Mutational analysis of a minibinder against a Chitinibacteraceae transcriptional repressor

The target was a transcriptional repressor from Chitinibacteraceae, or possibly one domain of it, with the sequence: MMSDHDVQSALTEVESICKQKSIQLTPIRKLAFSLLLTAPNGLKAYELLDKIKLQKSSATPPTAYRALDFLLEHGFAHKISKLNTFVACKHLCHHADTPSFLLICPCCQNVTEYDNESMNHSLIDALAASGFRLMEKEIEITATCPGCLTLGR

The starting design was a minibinder of 88 residues: SRKMRQGAEAVIRIFADNPDKTPEESWALVIKRFGELNAERVARGLAAFTKREIAELSAIAWEAKSKFPPSTPEFRRFVLRKTREHLG

Co-folded model of the target and the binder:
Amino acid sequence: MMSDHDVQSALTEVESICKQKSIQLTPIRKLAFSLLLTAPNGLKAYELLDKIKLQKSSATPPTAYRALDFLLEHGFAHKISKLNTFVACKHLCHHADTPSFLLICPCCQNVTEYDNESMNHSLIDALAASGFRLMEKEIEITATCPGCLTLGR
Amino acid sequence: SRKMRQGAEAVIRIFADNPDKTPEESWALVIKRFGELNAERVARGLAAFTKREIAELSAIAWEAKSKFPPSTPEFRRFVLRKTREHLG
């Protein structure tokens, strides 16, 4: 669960990355990222649009699509295909050359971004040894979270 | 549902017939088509598509366009599948 301080830290980091890469972080793009950060289970595109409209009543579905495309393109967000939702990326510094693992609890629907360098290398090496190149940027894994396991699933 | 299948088919056709439109142009075409479709549905005593349903169908089609050319069977299959999974 993210505090206001944690949200501001993530926003500052995104601003820094955008400056370093000469990418324009428009007010709408920044707003969209902050809205995803403050939604612990992520947002569907229409939910993001509804929240954007609270601050920009003229927003339409393309407003949301363009912002999401930007965030996905630059690794600031992930799409969870199983849930048709978007989440803010929590590991902004280290996703460029390995996939992000997204653990989805089937009981509570919490999404945990799992970053394990050894597991990433083992997967890539095993696939390469069999002649395959990993193309996925996100790998979704259904797994019961520790909290739900404690409660008996 | 039969309703959501009809909506999915409508967005599939819009995108297949208008593959080079901007997001804003595509949304305008979607709004126009669903206005006509809703008038027909209401005249027949059927439920209209809500603004949320139209926006969700449009979002699914836009996602499909990022993966497949709109005139392909893959595009159509993606839109139909996602619509069934998420909208019924």
């Amino acid at each position: 669960m993210m505090s206001d301080h944690d949200v501001q830290s993530a926003l500052t980091e995104v601003e820094s990355i955008c400056k370093q890469k000469s990418i324009q972080l428009t007010p709408i793009r920044k707003l969209a990222f902050s809205l995803l950060l403050t939604a612990p289970n992520g947002l569907k595109a229409y939910e993001l649009l509804d929240k954007i409209k609270l601050q920009k009543s003229s927003a339409t579905p393309p407003t949301a699509y363009r912002a999401l495309d930007f965030l996905l393109e630059h690794g600031f967000a992930h799409k969870i295909s199983k849930l048709n939702t978007f989440v803010a990326c929590k590991h902004l510094c280290h996703h460029a050359d390995t996939p992000s693992f997204l653990l989805i609890c089937p009981c509570c629907q919490n999404v945990t971004e799992y970053d394990n360098e050894s597991m990433n290398h083992s997967l890539i090496d095993a696939l390469a040894a069999s002649g395959f190149r990993l193309m996925e940027k996100e790998i979704e894994i259904t797994a019961t979270c520790p909290g739900c396991l404690t409660l008996g699933r | 549902s039969r309703k959501m299948r009809q909506g999915a088919e409508a967005v599939i056709r819009i995108f297949a017939d208008n593959p080079d439109k901007t997001p804003e142009e595509s949304w305008a075409l979607v709004i126009k088509r669903f206005g006509e479709l809703n008038a027909e549905r209401v005249a027949r005593g059927l439920a209209a598509f809500t603004k949320r349903e139209i926006a969700e169908l449009s979002a699914i089609a836009w996602e499909a366009k990022s993966k497949f050319p709109p005139s392909t069977p893959e595009f159509r299959r993606f839109v139909l599948r996602k619509t069934r999974e998420h909208l019924g």

All structures and effects on binding described here were computational predictions, not measurements.

The first variant carried E56D, in helix 3 of the binder, and scored below the starting design. Glu56 had rested against Tyr46 of the target, whereas the mutant could not be placed on the target with confidence. Aspartate keeps the negative charge but is shorter by one methylene group, which suggested that the reach of the side chain mattered and that charge alone was insufficient. The starting design remained the template, the best design so far and the basis for the next variant.

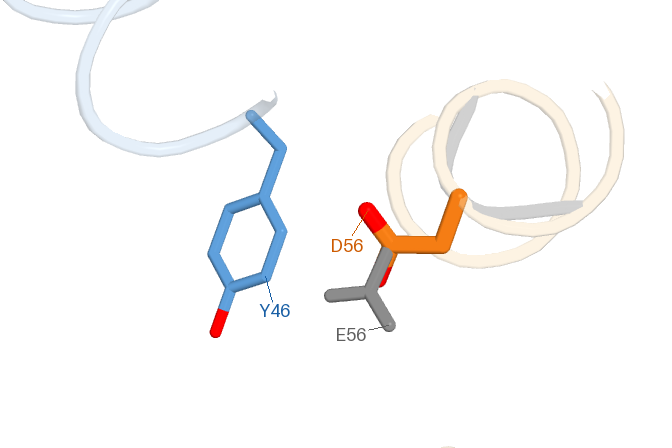
The E56D variant is overlaid on the template's pose near target Tyr46, with the old side chain in gray, the new one in orange and the target residue in blue. In every panel, a dashed line is a polar contact in that particular model; only those that persist from model to model count as bonds in the text.

With E63G, further along helix 3, computed binding went down. Glu63 had lain against target Lys79 and formed a salt bridge with it, and no reliable binding pose was found after the substitution. Glycine offers neither a charge nor a side chain for packing, and it also tends to destabilize helices, so either effect could have been responsible. The mutation was discarded.

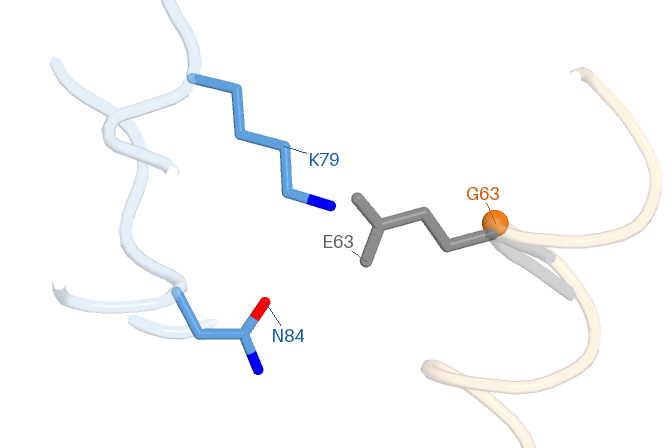
The E63G mutation is shown with target Lys79 and Asn84.

The W27D variant, altered in helix 2, underperformed the template in silico. The indole of Trp27 had covered target Pro61 and Pro62, and with aspartate in its place the position of the binder became uncertain. Proline rings present a nonpolar surface that pairs well with aromatic side chains, and a small, strongly hydrated carboxylate was probably a poor substitute. Trp27 was retained.

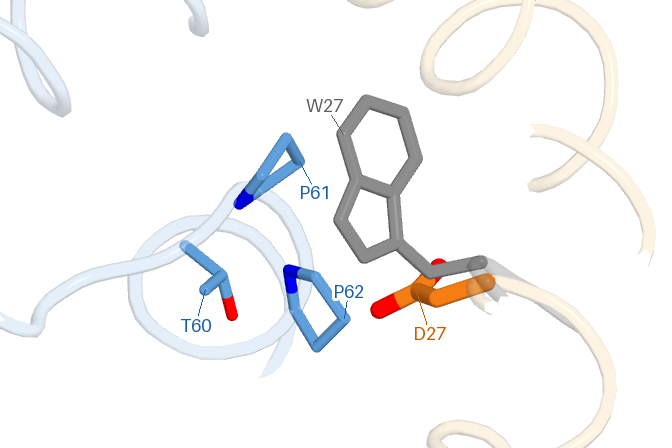
The W27D variant is overlaid on the template's pose beside target Thr60, Pro61 and Pro62.

E24A+S58F combined a mutation in helix 2 with one in helix 3 and was predicted to be harmful. In the template, Glu24 touched target Pro62 and formed a salt bridge with target Arg66, while Ser58 made a hydrogen bond to target Tyr65. The double mutant gave no dependable model of the complex from which to read new contacts. Loss of the salt bridge was a plausible cause, but the effects of the mutations could not be separated, and neither was kept.

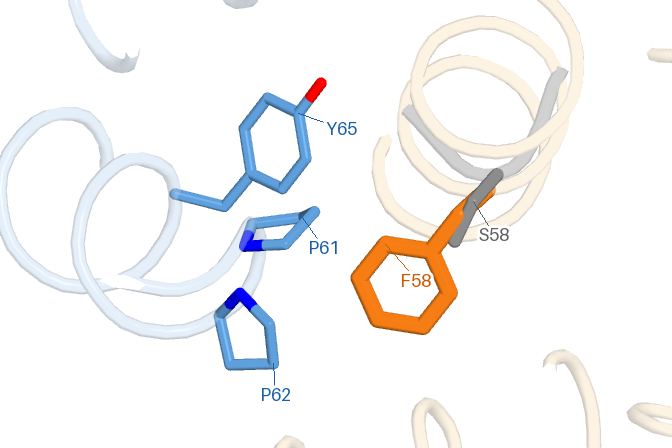
The S58F mutation of E24A+S58F is shown with target Pro61, Pro62 and Tyr65.

When S58W was introduced alone, computed binding went up. The hydrogen bond from Ser58 to target Tyr65 gave way to packing of the indole against target Pro61, Pro62 and Tyr65. Elsewhere, binder Ala59 lost its backbone hydrogen bond to that tyrosine, and binder Glu63 ceased to pack against target Lys79, although their salt bridge survived. Burial of the proline and tyrosine rings apparently outweighed these losses. Since position 58 could accommodate a large aromatic residue, bulk alone was unlikely to explain the result for E24A+S58F. The S58W variant became the template.

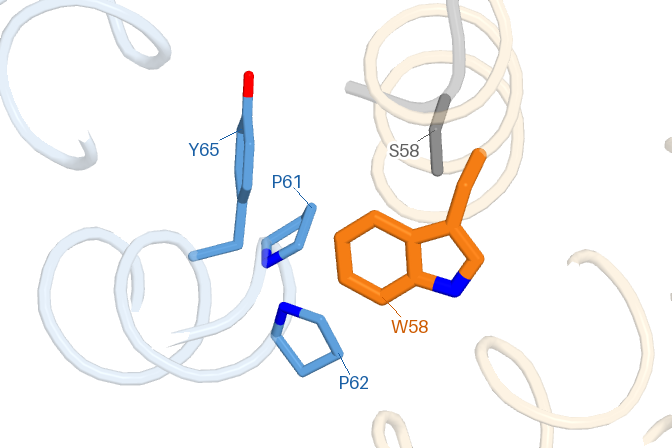
The S58W mutation is shown with target Pro61, Pro62 and Tyr65.

The next variant added S66K, also in helix 3, and outperformed this template in silico. Ser66 had made no persistent contact with the target, but Lys66 formed a salt bridge with target Asp69. The longer, positively charged side chain presumably helped by reaching an acidic group that serine could not engage. The mutation was carried forward with S58W.

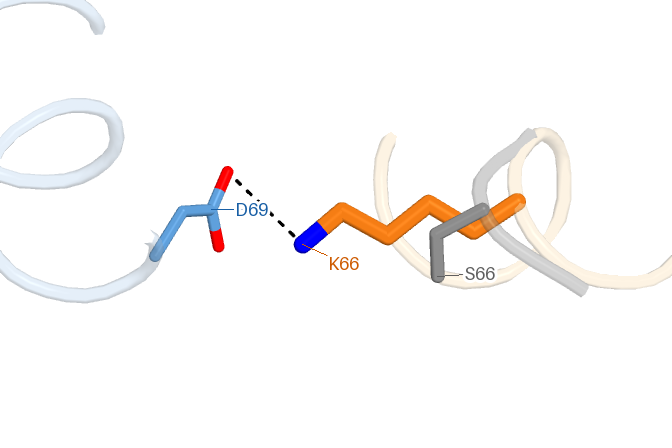
The S66K mutation is shown with target Asp69.

R52Y, earlier in the same helix, lowered computed binding. Both the original arginine and the new tyrosine packed against target Tyr46, so the contacts did not explain the difference. Arg52 had formed a salt bridge with target Asp50 in the starting design, but that pairing was no longer evident in the template. A broad, rigid ring may simply have fitted this site less well, and Arg52 stayed in place.

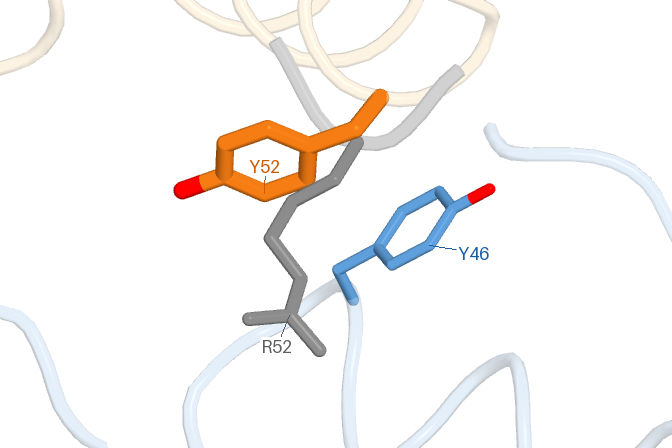
The R52Y mutation is shown with target Tyr46.

In helix 2, I31E was predicted to be helpful. Neither isoleucine nor glutamate at this position made lasting contact with the target, leaving the gain without a direct explanation at the interface. Exchanging a hydrophobic, β-branched residue for a charged one with greater helical propensity may have benefited the binder's own surface or fold. I31E joined S58W and S66K in the template.

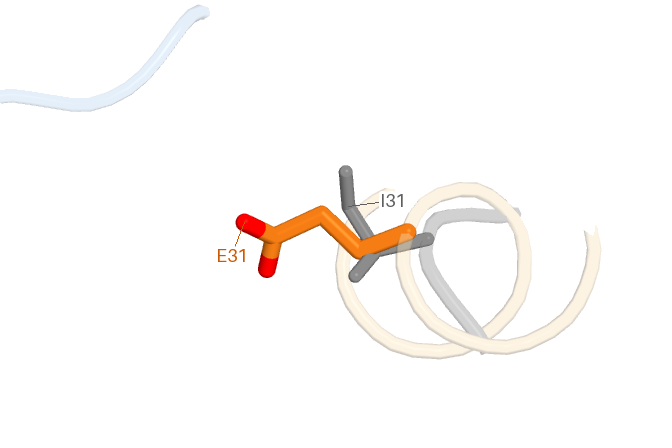
The I31E mutation is shown, with no target residue near enough to be drawn.

The H86R mutation, in helix 4, left computed binding essentially unchanged. His86 had packed against target Asn84, and arginine preserved this contact while adding a hydrogen bond to the same residue. It also brought a positive charge close to target Lys79, so the new bond and the electrostatic repulsion may have roughly cancelled. The variant did not replace the template.

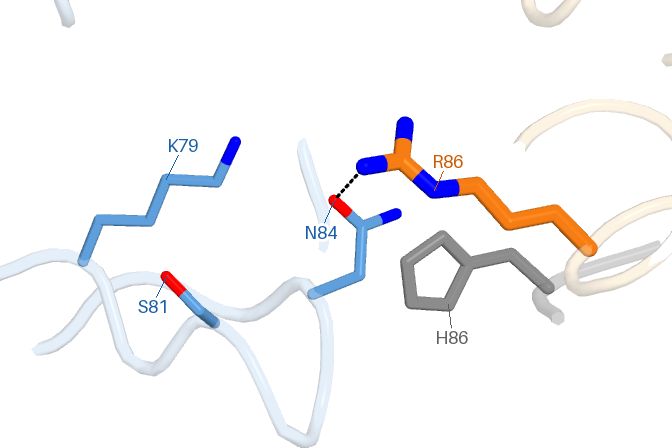
The H86R mutation is shown with target Lys79, Ser81 and Asn84.

A variant with G35A, in helix 2, scored about level with the template. Position 35 did not consistently touch the target as either glycine or alanine, although binder Glu24 gained packing against target Arg66. Alanine generally suits a helix better than glycine, but neither that tendency nor the added contact produced a discernible advantage. Gly35 was kept.

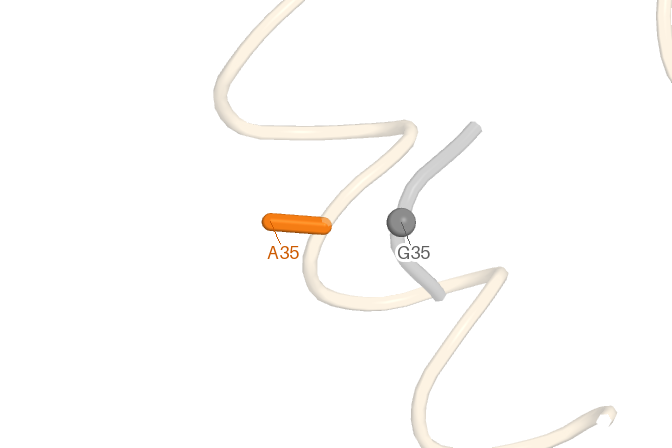
The G35A mutation is shown, with no target residue close enough to appear.

W58F+W62I replaced two tryptophans in helix 3, and the variant underperformed in silico. Phe58 still met target Pro61, Pro62 and Tyr65, as Trp58 had, but Ile62 did not maintain the contact that Trp62 had made with Tyr65. Binder Pro23 also lost its packing against target Arg66, as did binder Ala55 against target Pro61. The short, branched isoleucine may have been unable to reach the tyrosine, and the smaller ring at position 58 may have covered less surface. Neither mutation could be blamed individually, and both were dropped.

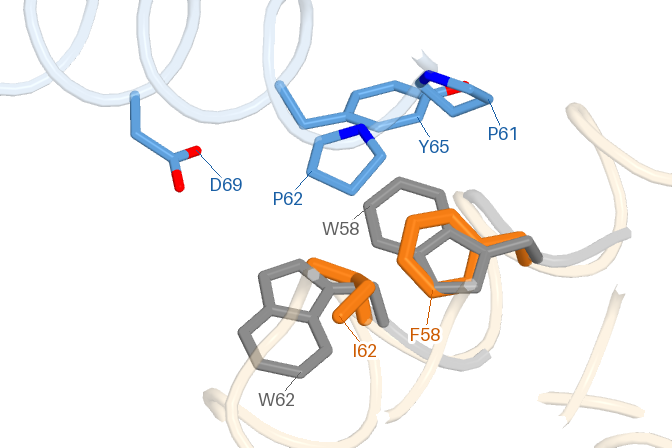
The W58F+W62I mutations are shown with target Pro61, Pro62, Tyr65 and Asp69.

With A59F, in helix 3, the design scored above the template. Ala59 had only grazed target Tyr65, whereas the phenyl ring settled against target Ala45, Tyr46, Pro61 and Ala64. Target Tyr65 also gained packing from binder Pro23 and a hydrogen bond from binder Trp62, while the contact between binder Ala55 and target Pro61 disappeared. Phenylalanine appeared to fill a largely nonpolar space between two helical segments of the target that alanine had left vacant. The mutation was incorporated into the template.

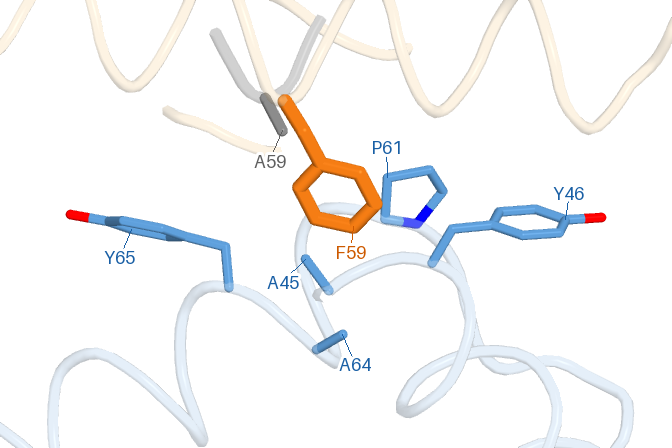
The A59F mutation is shown with target Ala45, Tyr46, Pro61, Ala64 and Tyr65.

The charge reversal K51D, in helix 3, was predicted to be harmless but of no benefit. Lysine and aspartate each made only marginal contact with target Tyr46. Tolerance of opposite charges suggested a position at the rim of the interface with no important electrostatic partner. The template was left as it was.

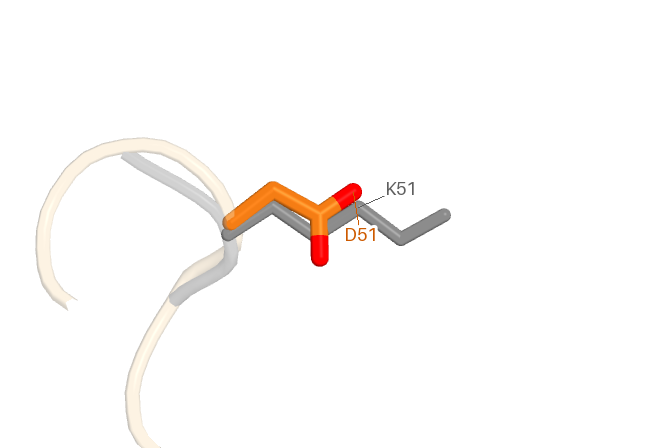
The K51D mutation is shown, with no target residue within drawing range.

At the adjacent position, R52N made no appreciable difference to computed binding. Asparagine lay against target Tyr46 as arginine had, and binder Glu56 acquired a hydrogen bond to target Asn84. Position 52 therefore seemed to need neither a positive charge nor a long side chain, and the earlier decline with R52Y more likely reflected the shape or character of the aromatic ring. R52N was not adopted.

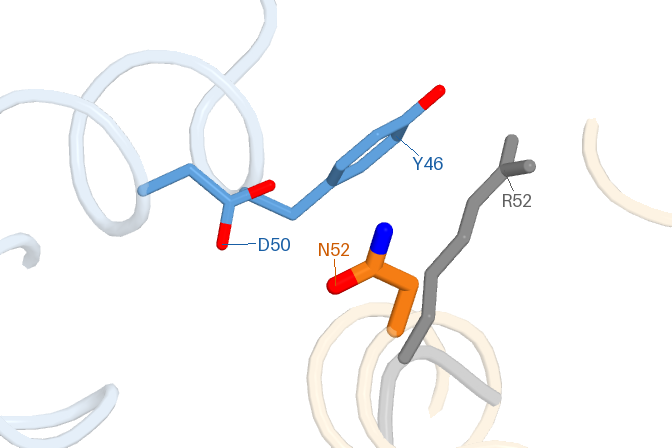
The R52N mutation is shown with target Tyr46 and Asp50.

The K51S variant performed on a par with the template in silico. The faint contact between Lys51 and target Tyr46 was lost, and serine found no stable partner on the target. Basic, acidic and small neutral residues had now given similar results here, supporting the inference that this side chain contributed little. Lys51 remained.

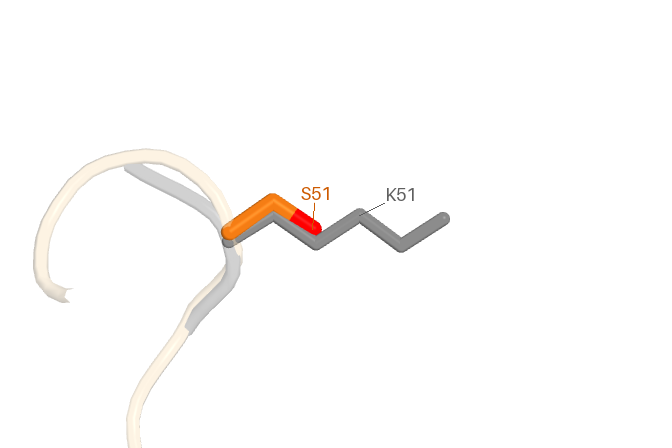
The K51S mutation is shown, with no target residue sufficiently close to be included.

W62M+H86R paired mutations in helices 3 and 4, and computed binding went up. Met62 kept the packing against target Tyr65 but lacked the hydrogen bond that Trp62 had made to it. Arg86 again added a hydrogen bond to the existing contact with target Asn84 and lay near the like charge of target Lys79. Binder Ala55 regained contact with target Pro61 and binder Lys66 came to rest on target Tyr65, while binder Pro23 and Phe59 lost their contacts with target Pro62 and Ala64, respectively. The flexible methionine may have allowed its neighbors to settle more favorably. However, H86R had been neutral only on a template lacking Phe59, and W62M was never examined alone, so the gain could be assigned only to the pair. Both mutations were kept.

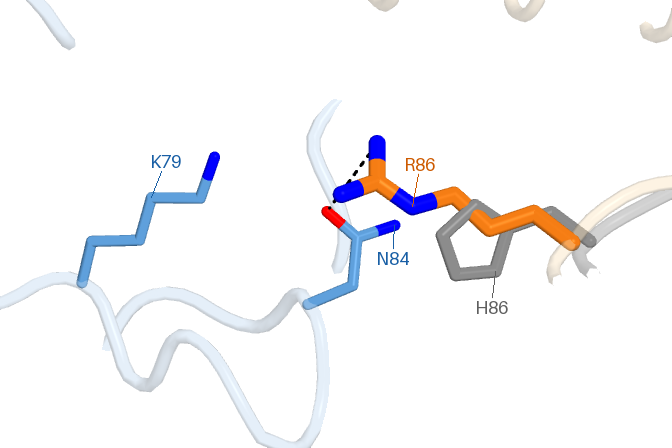
The H86R mutation of W62M+H86R is shown with target Lys79 and Asn84.

This last variant, I31E+S58W+A59F+W62M+S66K+H86R relative to the starting design, was the best overall. It scored far above the start in silico, and its interface was predicted with confidence. Its sequence was: SRKMRQGAEAVIRIFADNPDKTPEESWALVEKRFGELNAERVARGLAAFTKREIAELWFIAMEAKKKFPPSTPEFRRFVLRKTRERLG

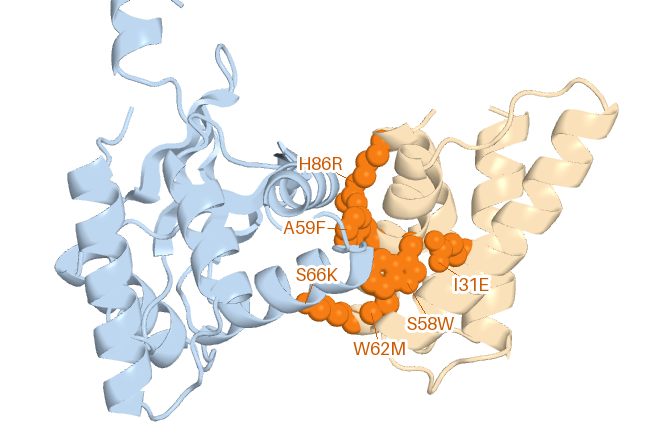
The final complex is shown with the target in pale blue, the binder in pale orange and the side chains that differ from the starting design as orange spheres.

Taken together, the predictions favored a binder that covered the target's Pro61, Pro62, Tyr65 and Tyr46 with large nonpolar side chains. Binder Trp27 lay on the prolines, Trp58 spanned the prolines and Tyr65, and Phe59 extended the covered surface to target Ala45 and Tyr46, with binder Pro23 and Ala55 packing alongside. Binder position 62 appeared to need a side chain able to reach target Tyr65, as tryptophan and methionine did.

Around this center, the models favored complementary charges, with binder Lys66 opposite target Asp69, binder Glu63 opposite target Lys79 and, less certainly, binder Glu24 opposite target Arg66. Beside target Tyr46, glutamate was preferred at binder position 56, and either arginine or asparagine served at position 52. Histidine and arginine at binder position 86 both engaged target Asn84. Binder positions 35 and 51 tolerated the substitutions tried, and glutamate was favored at position 31 without any steady contact. The predictions argued against shortening Glu56, removing the side chain of Glu63, replacing Trp27 with a small acidic residue, placing tyrosine at position 52, or reducing positions 58 and 62 together to phenylalanine and isoleucine.